# Substitutions in a minibinder against a bacterial esterase

The target was a bacterial esterase, or possibly one domain of it. Its site combined hydrophobic strand residues with loops bearing leucines, a proline and several basic side chains.

Target sequence: MIENEYRFLRRVQFHETDVMGVVHHVNYLKYFEEARVDWLRWAGLESTHFPQADRMLAVLHSQVFHDGPSRFGDELEIRLQTRVLRLKIEFQYVIYKKPENQVIARGSTLHVLLDGDLKPCRPEKRFIDFVEKQKWIETLL

Starting 78-residue minibinder: DRIIELLYYGGGEDVKIDDDGVIEFKINNYTVYVMEDDDDDDDDDDDLLVVIKDDDGDVKVKLISLDDLKKLLKELLQ

In silico complex, binder last:
């Protein structure tokens, strides 16, 4: 169980589903992104990422495990954990279907930080300090 | 080191190294950045973070070995 307080709530939209009303698998990557971006704002770190700071998180790797379906109108809770691995920043995610709290997807994304000239750079101290205050669960995926 | 030798062999031009150890060079119409993913001294096969930018502003980001970098440089030179 991820132990931090961050929760991202969203509802499955019609355009995210197929003719059977089931969420198409690529949308789980978009849900991860929504949560990741909102997490930066929640953590007060948005000034260190994206255009506001001449910084961007480039994705090196994405992984999704599909544990169950979700459908139009379902309420999803996305929880995530973050760590810094030298140059790399890793996010791991779990998506729960509410109210049952059934796990429907898990995954990870691996990133590096680029500056405004698209040159690789190290994560900033503020980012590292915030992330290191949170517990990392080695067995989440 | 081996990265610098590879750059000269591979036709890299305008080679620069910044204070953080990021290597910048040009091949044809590409600008390339290379940065070692810092491992402890007990790991011999460090990955390289490589960013390739073309004249159109398209960017590729790769985490690859030195041997794979050699192959990549040959492709960019063509």
């Amino acid at each position: 169980m991820i132990e931090n307080e961050y929760r991202f709530l969203r509802r499955v939209q019609f355009h995210e589903t197929d003719v059977m009303g089931v969420v198409h698998h690529v949308n789980y990557l978009k849900y991860f992104e929504e949560a990741r971006v909102d997490w930066l704002r929640w953590a007060g770190l948005e000034s260190t990422h994206f255009p506001q700071a001449d910084r961007m998180l480039a994705v090196l790797h994405s992984q999704v495990f599909h544990d169950g379906p979700s459908r139009f109108g379902d309420e999803l809770e996305i929880r995530l954990q973050t760590r810094v691995l030298r140059l790399k920043i890793e996010f791991q995610y779990v998506i729960y279907k509410k109210p049952e709290n059934q796990v429907i997807a898990r995954g990870s994304t691996l990133h590096v930080l680029l500056d405004g000239d698209l040159k690789p750079c190290r994560p900033e101290k503020r980012f590292i300090d915030f992330v290191e205050k949170q517990k990392w669960i080695e067995t989440l995926l | 080191d081996r990265i610098i030798e590879l750059l000269y062999y591979g036709g890299g031009e305008d080679v620069k190294i910044d204070d953080d150890g990021v290597i910048e060079f040009k091949i044809n119409n590409y600008t390339v950045y290379v940065m070692e993913d810092d491992d402890d001294d007990d790991d011999d096969d460090d990955d390289l973070l490589v960013v390739i930018k073309d004249d159109d502003g398209d960017v590729k980001v790769k985490l690859i070995s030195l041997d794979d970098l050699k192959k990549l440089l040959k492709e960019l030179l063509q």

All structures and binding effects described here were predicted by computation, not measured. Each round modified the parent, the best design up to that point.

## The sheet and its neighboring loop

Round 1 put isoleucine in place of binder Val51 and glutamate in place of Val59, which had rested against target Pro120 and Leu118, respectively. The variant came out far behind in the prediction. No reliable complex was modelled. Crowding near the proline or charge beside the leucine may have been responsible.

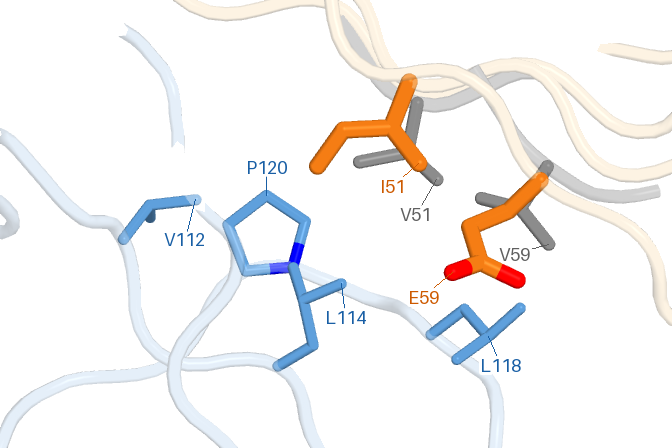
Isoleucine at 51 and glutamate at 59 near target Val112, Leu114, Leu118 and Pro120, with old side chains gray, new ones orange and target residues blue. Dashes in these pictures mark polar contacts in a single prediction; the description keeps to bonds found in a majority of the models.

Round 2 placed tyrosine at binder Glu36, which had grazed target Leu87. The calculation showed no clear preference. Tyrosine only brushed target Leu87 and Arg122, while binder Leu63 lost contact with target Leu60.

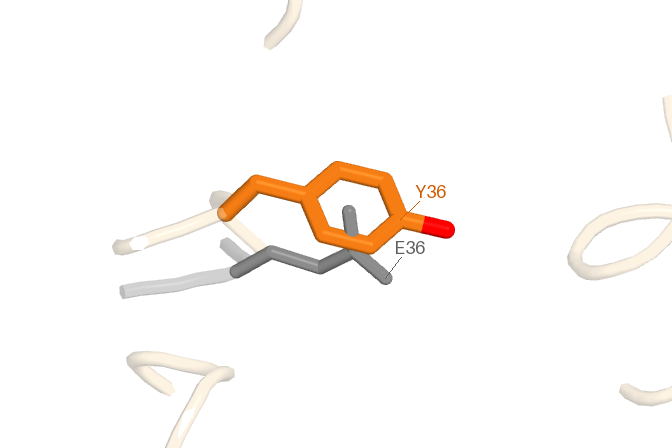
Tyrosine in place of Glu36, with no target residue close enough to draw.

Round 3 substituted glycine for binder Asp38, which had formed a salt bridge with target Arg122 and a backbone hydrogen bond to target Arg86. This design outperformed the parent in silico and replaced it. Glycine kept neither interaction and merely grazed Arg86, so the contacts did not explain the gain; greater loop freedom may have helped.

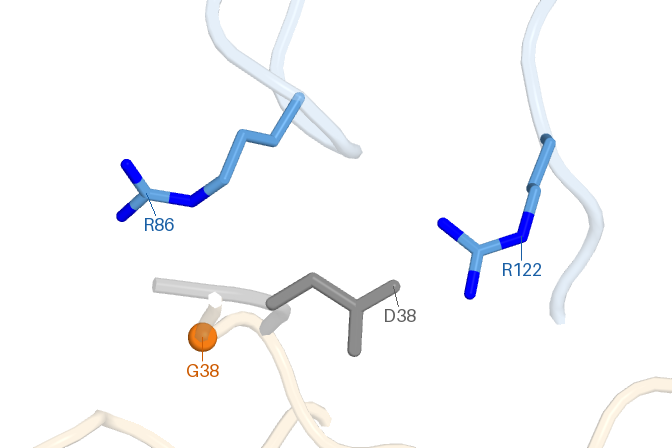
Glycine in place of Asp38, with target Arg86 and Arg122.

## Outlying positions and the sheet face

Round 4 put glutamate in place of binder Lys70, a helix residue without stable target contact. The prediction was essentially unchanged, and the parent stayed. Glutamate likewise made no lasting contact.

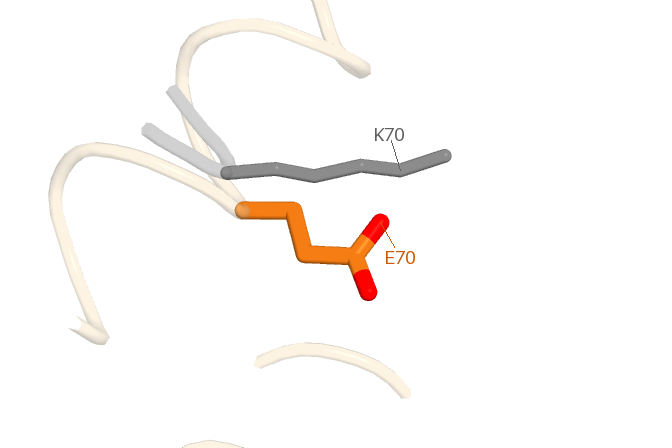
Glutamate in place of Lys70, with no target residue close enough to draw.

Round 5 introduced isoleucine at binder Lys53, which had hydrogen-bonded to the backbone of target Asp117. The variant was level by the score and was not kept. Isoleucine lay against target Leu118, perhaps offsetting the lost bond.

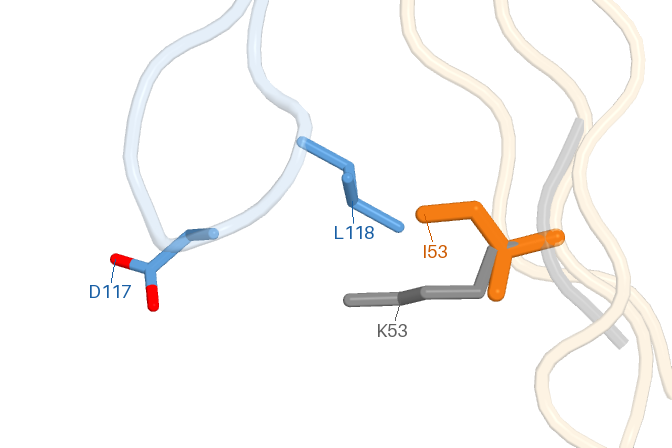
Isoleucine in place of Lys53, with target Asp117 and Leu118.

Round 6 put leucine in place of binder Met35, which had contacted target Leu87, Pro120 and Arg122. Glutamate also replaced binder Ile17, leucine Asp45 and alanine Ile52, none previously in stable contact. The design performed comparably in silico and was set aside. Leu35 retained methionine's partners and added target Cys121, the other new residues stayed unengaged, and binder Lys53 lost its hydrogen bond.

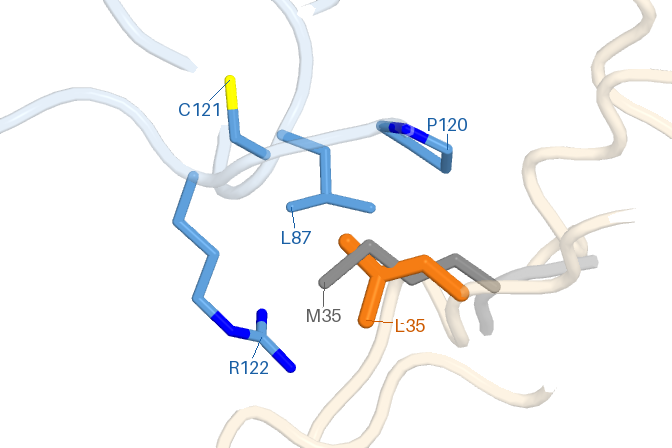
Leucine in place of Met35, with target Leu87, Pro120, Cys121 and Arg122.

Round 7 substituted methionine for binder Glu36, tryptophan for Asp39, phenylalanine for Val51 and arginine for Lys53. On the target, the originals had respectively grazed Leu87, formed a salt bridge with Arg86, contacted Pro120 and bonded to the Asp117 backbone. The calculation strongly disfavored the combination, and no dependable binding arrangement emerged. As in round 1, position 51 had grown, suggesting limited room, although neither round isolated that change.

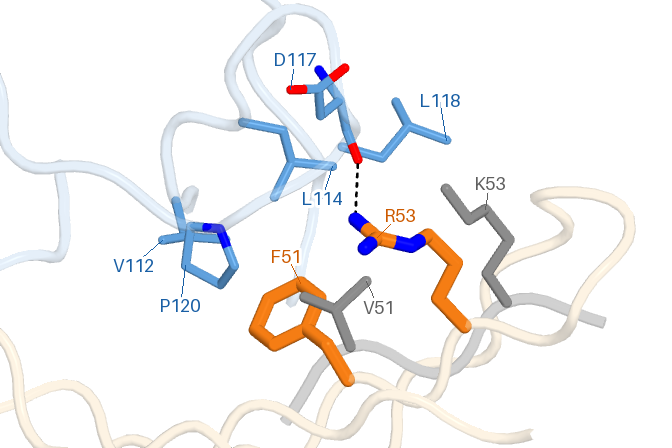
Phenylalanine at 51 and arginine at 53, with target Val112, Leu114, Asp117, Leu118 and Pro120.

Round 8 put glutamate in place of binder Tyr33, which had lain against target Lys119 and Pro120, and tyrosine in place of binder Asp37. That aspartate had touched target Leu87, hydrogen-bonded to its backbone and paired with target Lys88. The variant was far inferior by the score and could not be placed reliably. Losing ring packing, the aspartate's polar interactions or both could explain this.

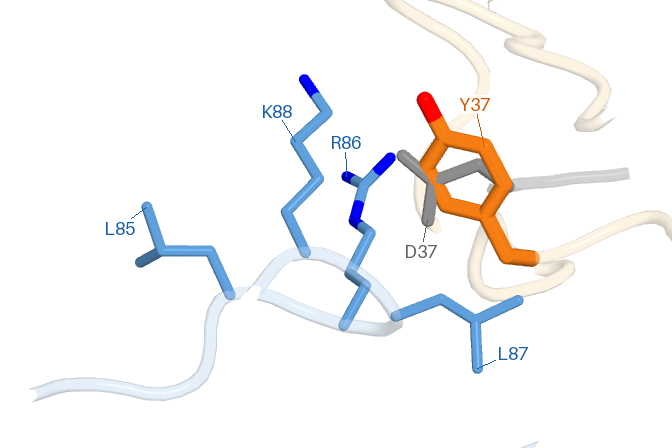
Tyrosine in place of Asp37, with target Leu85, Arg86, Leu87 and Lys88.

Round 9 substituted valine for binder Ile3, histidine for Tyr33, valine for Leu49 and tyrosine for Leu63. Ile3 had no stable partner, while Tyr33 had contacted target Lys119 and Pro120; Leu49, target Leu87, Val112 and Pro120; and Leu63, target Leu60. The design came out ahead in the prediction and became the parent.

Val3 remained unengaged, His33 kept target Lys119, Val49 preserved leucine's contacts, and Tyr63 reached target Lys88 as well as Leu60. Binder Met35 gained target Cys121, whereas binder Val22, Asp37 and Val59 lost their respective interactions with target Lys119, Lys88 and Leu118. The tyrosine's broader surface may have helped, but no substitution was tested separately.

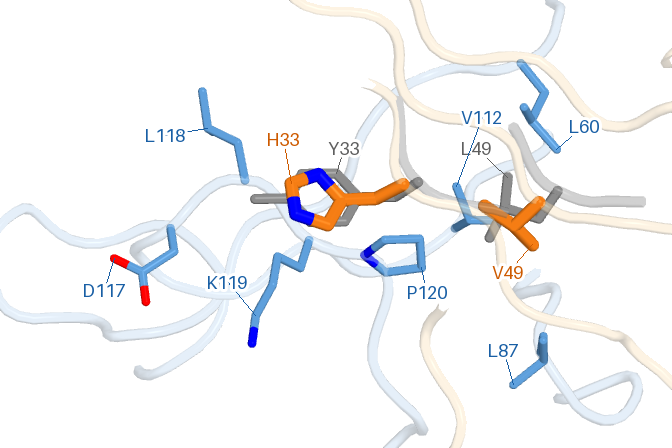
Valine at 49 and histidine at 33, with target residues including Leu87, Val112, Lys119 and Pro120.

## Contacts with the target loops

Round 10 put asparagine in place of binder Glu36, which had brushed target Leu87, and glycine in place of binder Asp45, then salt-bridged to target Arg86. The calculation rated it about equal, leaving the parent in place. Asn36 grazed target Leu87 and Arg122. The salt bridge disappeared, possibly offset by a new backbone hydrogen bond from binder Asp37 to Arg86.

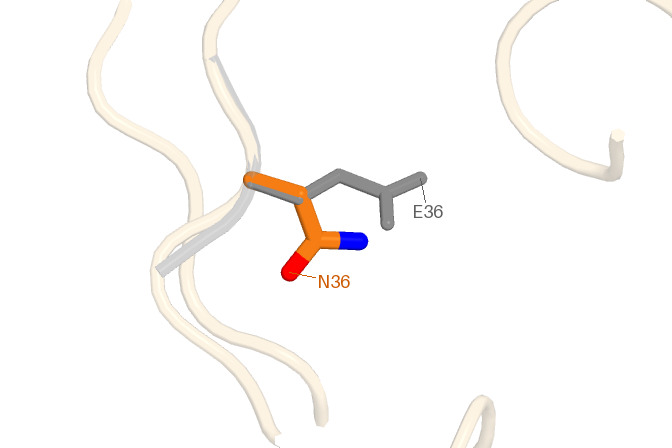
Asparagine in place of Glu36, with no target residue close enough to draw.

Round 11 substituted glutamate alone for binder Asp45, the partner of target Arg86. It came out level in the prediction and was not retained. Glutamate made no stable contact, suggesting that this salt bridge contributed little.

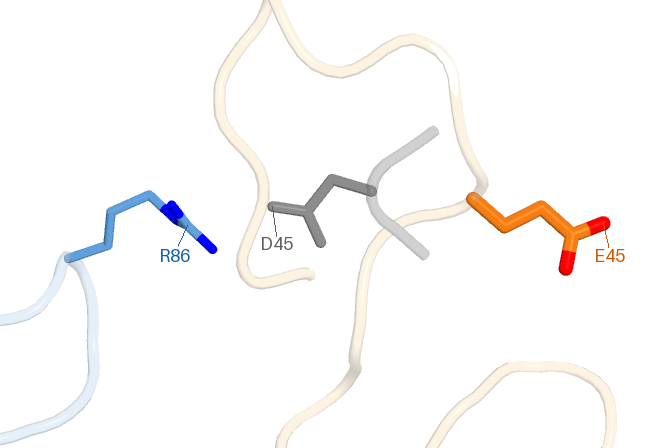
Glutamate in place of Asp45, with target Arg86.

Round 12 placed arginine at binder Lys53, which in this parent only skimmed target Leu118. Performance in silico was similar, and the parent stood. Arginine contacted Leu118 more fully, apparently without benefit.

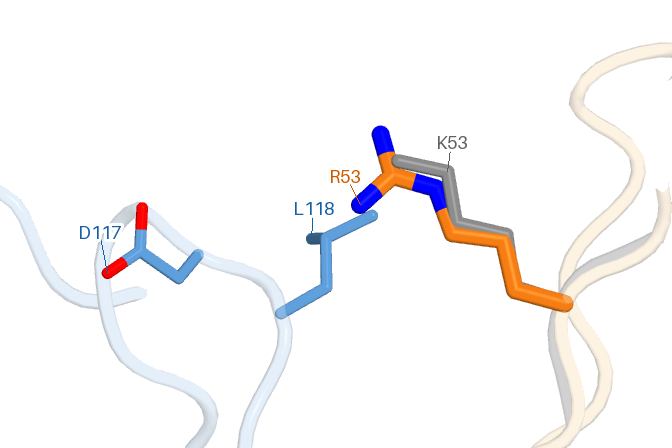
Arginine in place of Lys53, with target Asp117 and Leu118.

Round 13 put leucine in place of binder Met35, which had contacted target Leu87, Pro120, Cys121 and Arg122, and arginine in place of binder Glu36, which had grazed Leu87. The calculation favored the pair, and both were carried forward. Leu35 kept the same partners, and Arg36 only brushed target Leu87 and Arg122, leaving the gain unexplained by contacts. Leucine's lower flexibility might suit this patch, but it had brought no net gain alongside different substitutions in round 6.

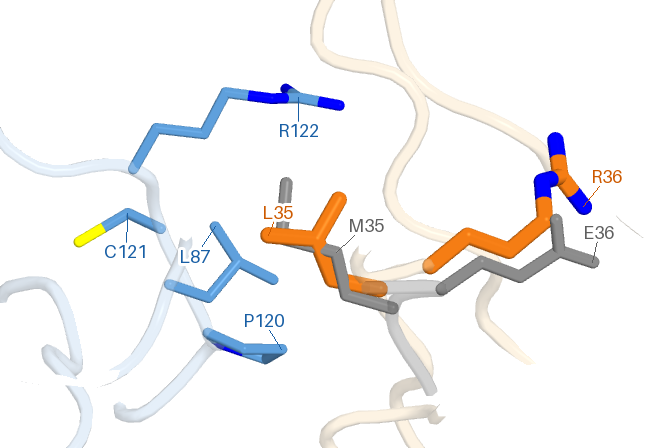
Leucine at 35 and arginine at 36, with target Leu87, Pro120, Cys121 and Arg122.

Round 14 substituted glutamate for the binder's unengaged Lys16 and asparagine for its Asp20, whose backbone had hydrogen-bonded to target Arg122. The variant was comparable by the score and was dropped. Glu16 found no partner, and Asn20 kept the bond, as expected for a main-chain interaction.

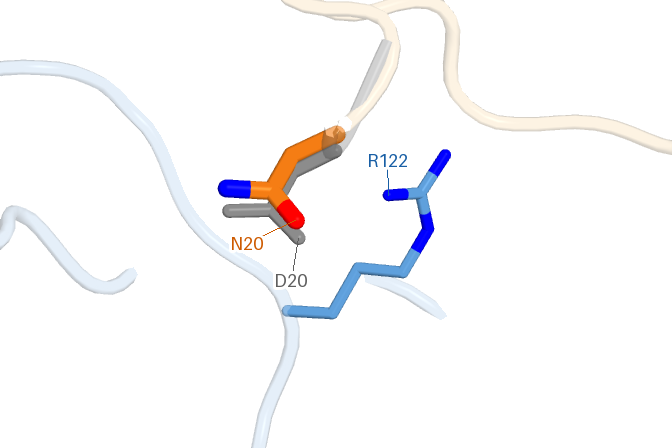
Asparagine in place of Asp20, with target Arg122.

Round 15 substituted isoleucine for binder His33, glycine for Asp37, tyrosine for Gly38 and leucine for Lys62. His33 had contacted target Lys119 and Pro120, and Asp37 had lain against target Arg86 and Leu87, salt-bridging the former. Gly38 and Lys62 had grazed target Arg86 and Leu60, respectively. The design greatly underperformed in silico.

Ile33 kept only Pro120, Gly37 made a backbone hydrogen bond to target Arg122, Tyr38 touched and hydrogen-bonded to Arg86, and Leu62 had no stable contact. Other interactions shifted, with binder Asp20 losing target Arg122 and binder Val61 losing target Ala58. As in round 8, removing the ring at 33 together with Asp37 was a plausible cause.

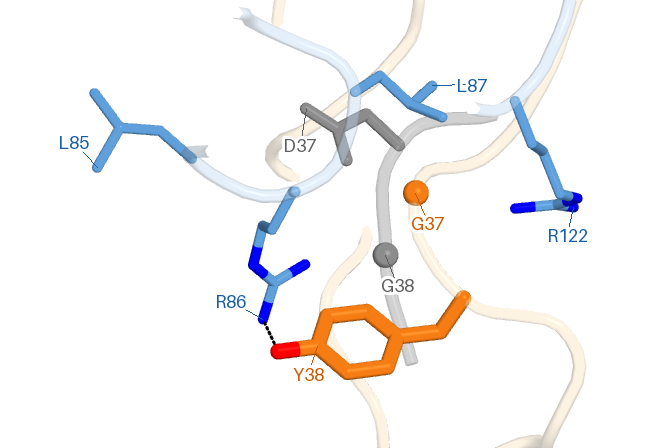
Glycine at 37 and tyrosine at 38, with target Leu85, Arg86, Leu87 and Arg122.

Round 16 again put isoleucine in place of binder Lys53, which now both bonded to the target Asp117 backbone and rested against target Leu118. It came out behind in the prediction. Isoleucine retained only the Leu118 contact, while binder Val22 gained target Lys119. Unlike in round 5, lysine already supplied the packing, so the lost bond probably went uncompensated.

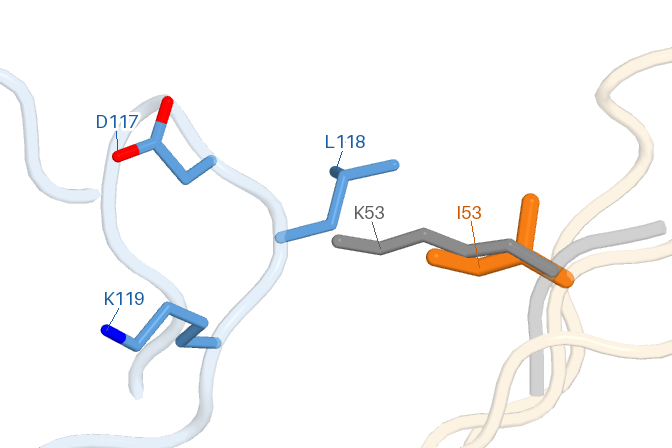
Isoleucine in place of Lys53, with target Asp117, Leu118 and Lys119.

## The whole interface

The best design arose in round 13, combined the substitutions of rounds 3, 9 and 13, and was far superior to the start by the score.

Final sequence: DRVIELLYYGGGEDVKIDDDGVIEFKINNYTVHVLRDGDDDDDDDDDLVVVIKDDDGDVKVKYISLDDLKKLLKELLQ

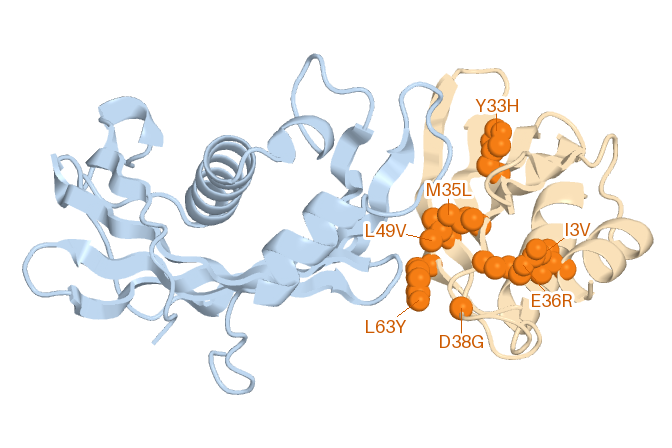
The final complex, with the target pale blue, the binder pale orange and side chains differing from the start as orange spheres.

The predictions favored compact hydrophobic side chains, binder Leu35, Val49 and Val51, over the target patch of Leu87, Val112 and Pro120, with binder Val61 and Tyr63 covering target Ala58, Leu60 and Lys88. Around this core, the preferred binder had a ring at 33 against target Lys119, aspartate at 37 beside the basic Arg86 loop, glycine at 38, and a long hydrogen-bond donor at 53 reaching target Asp117.

The calculations disfavored combinations that enlarged binder position 51, charged 59, or removed both the ring at 33 and Asp37, although these effects were not isolated. Changes at outlying binder positions such as 16, 45 and 70 made little predicted difference.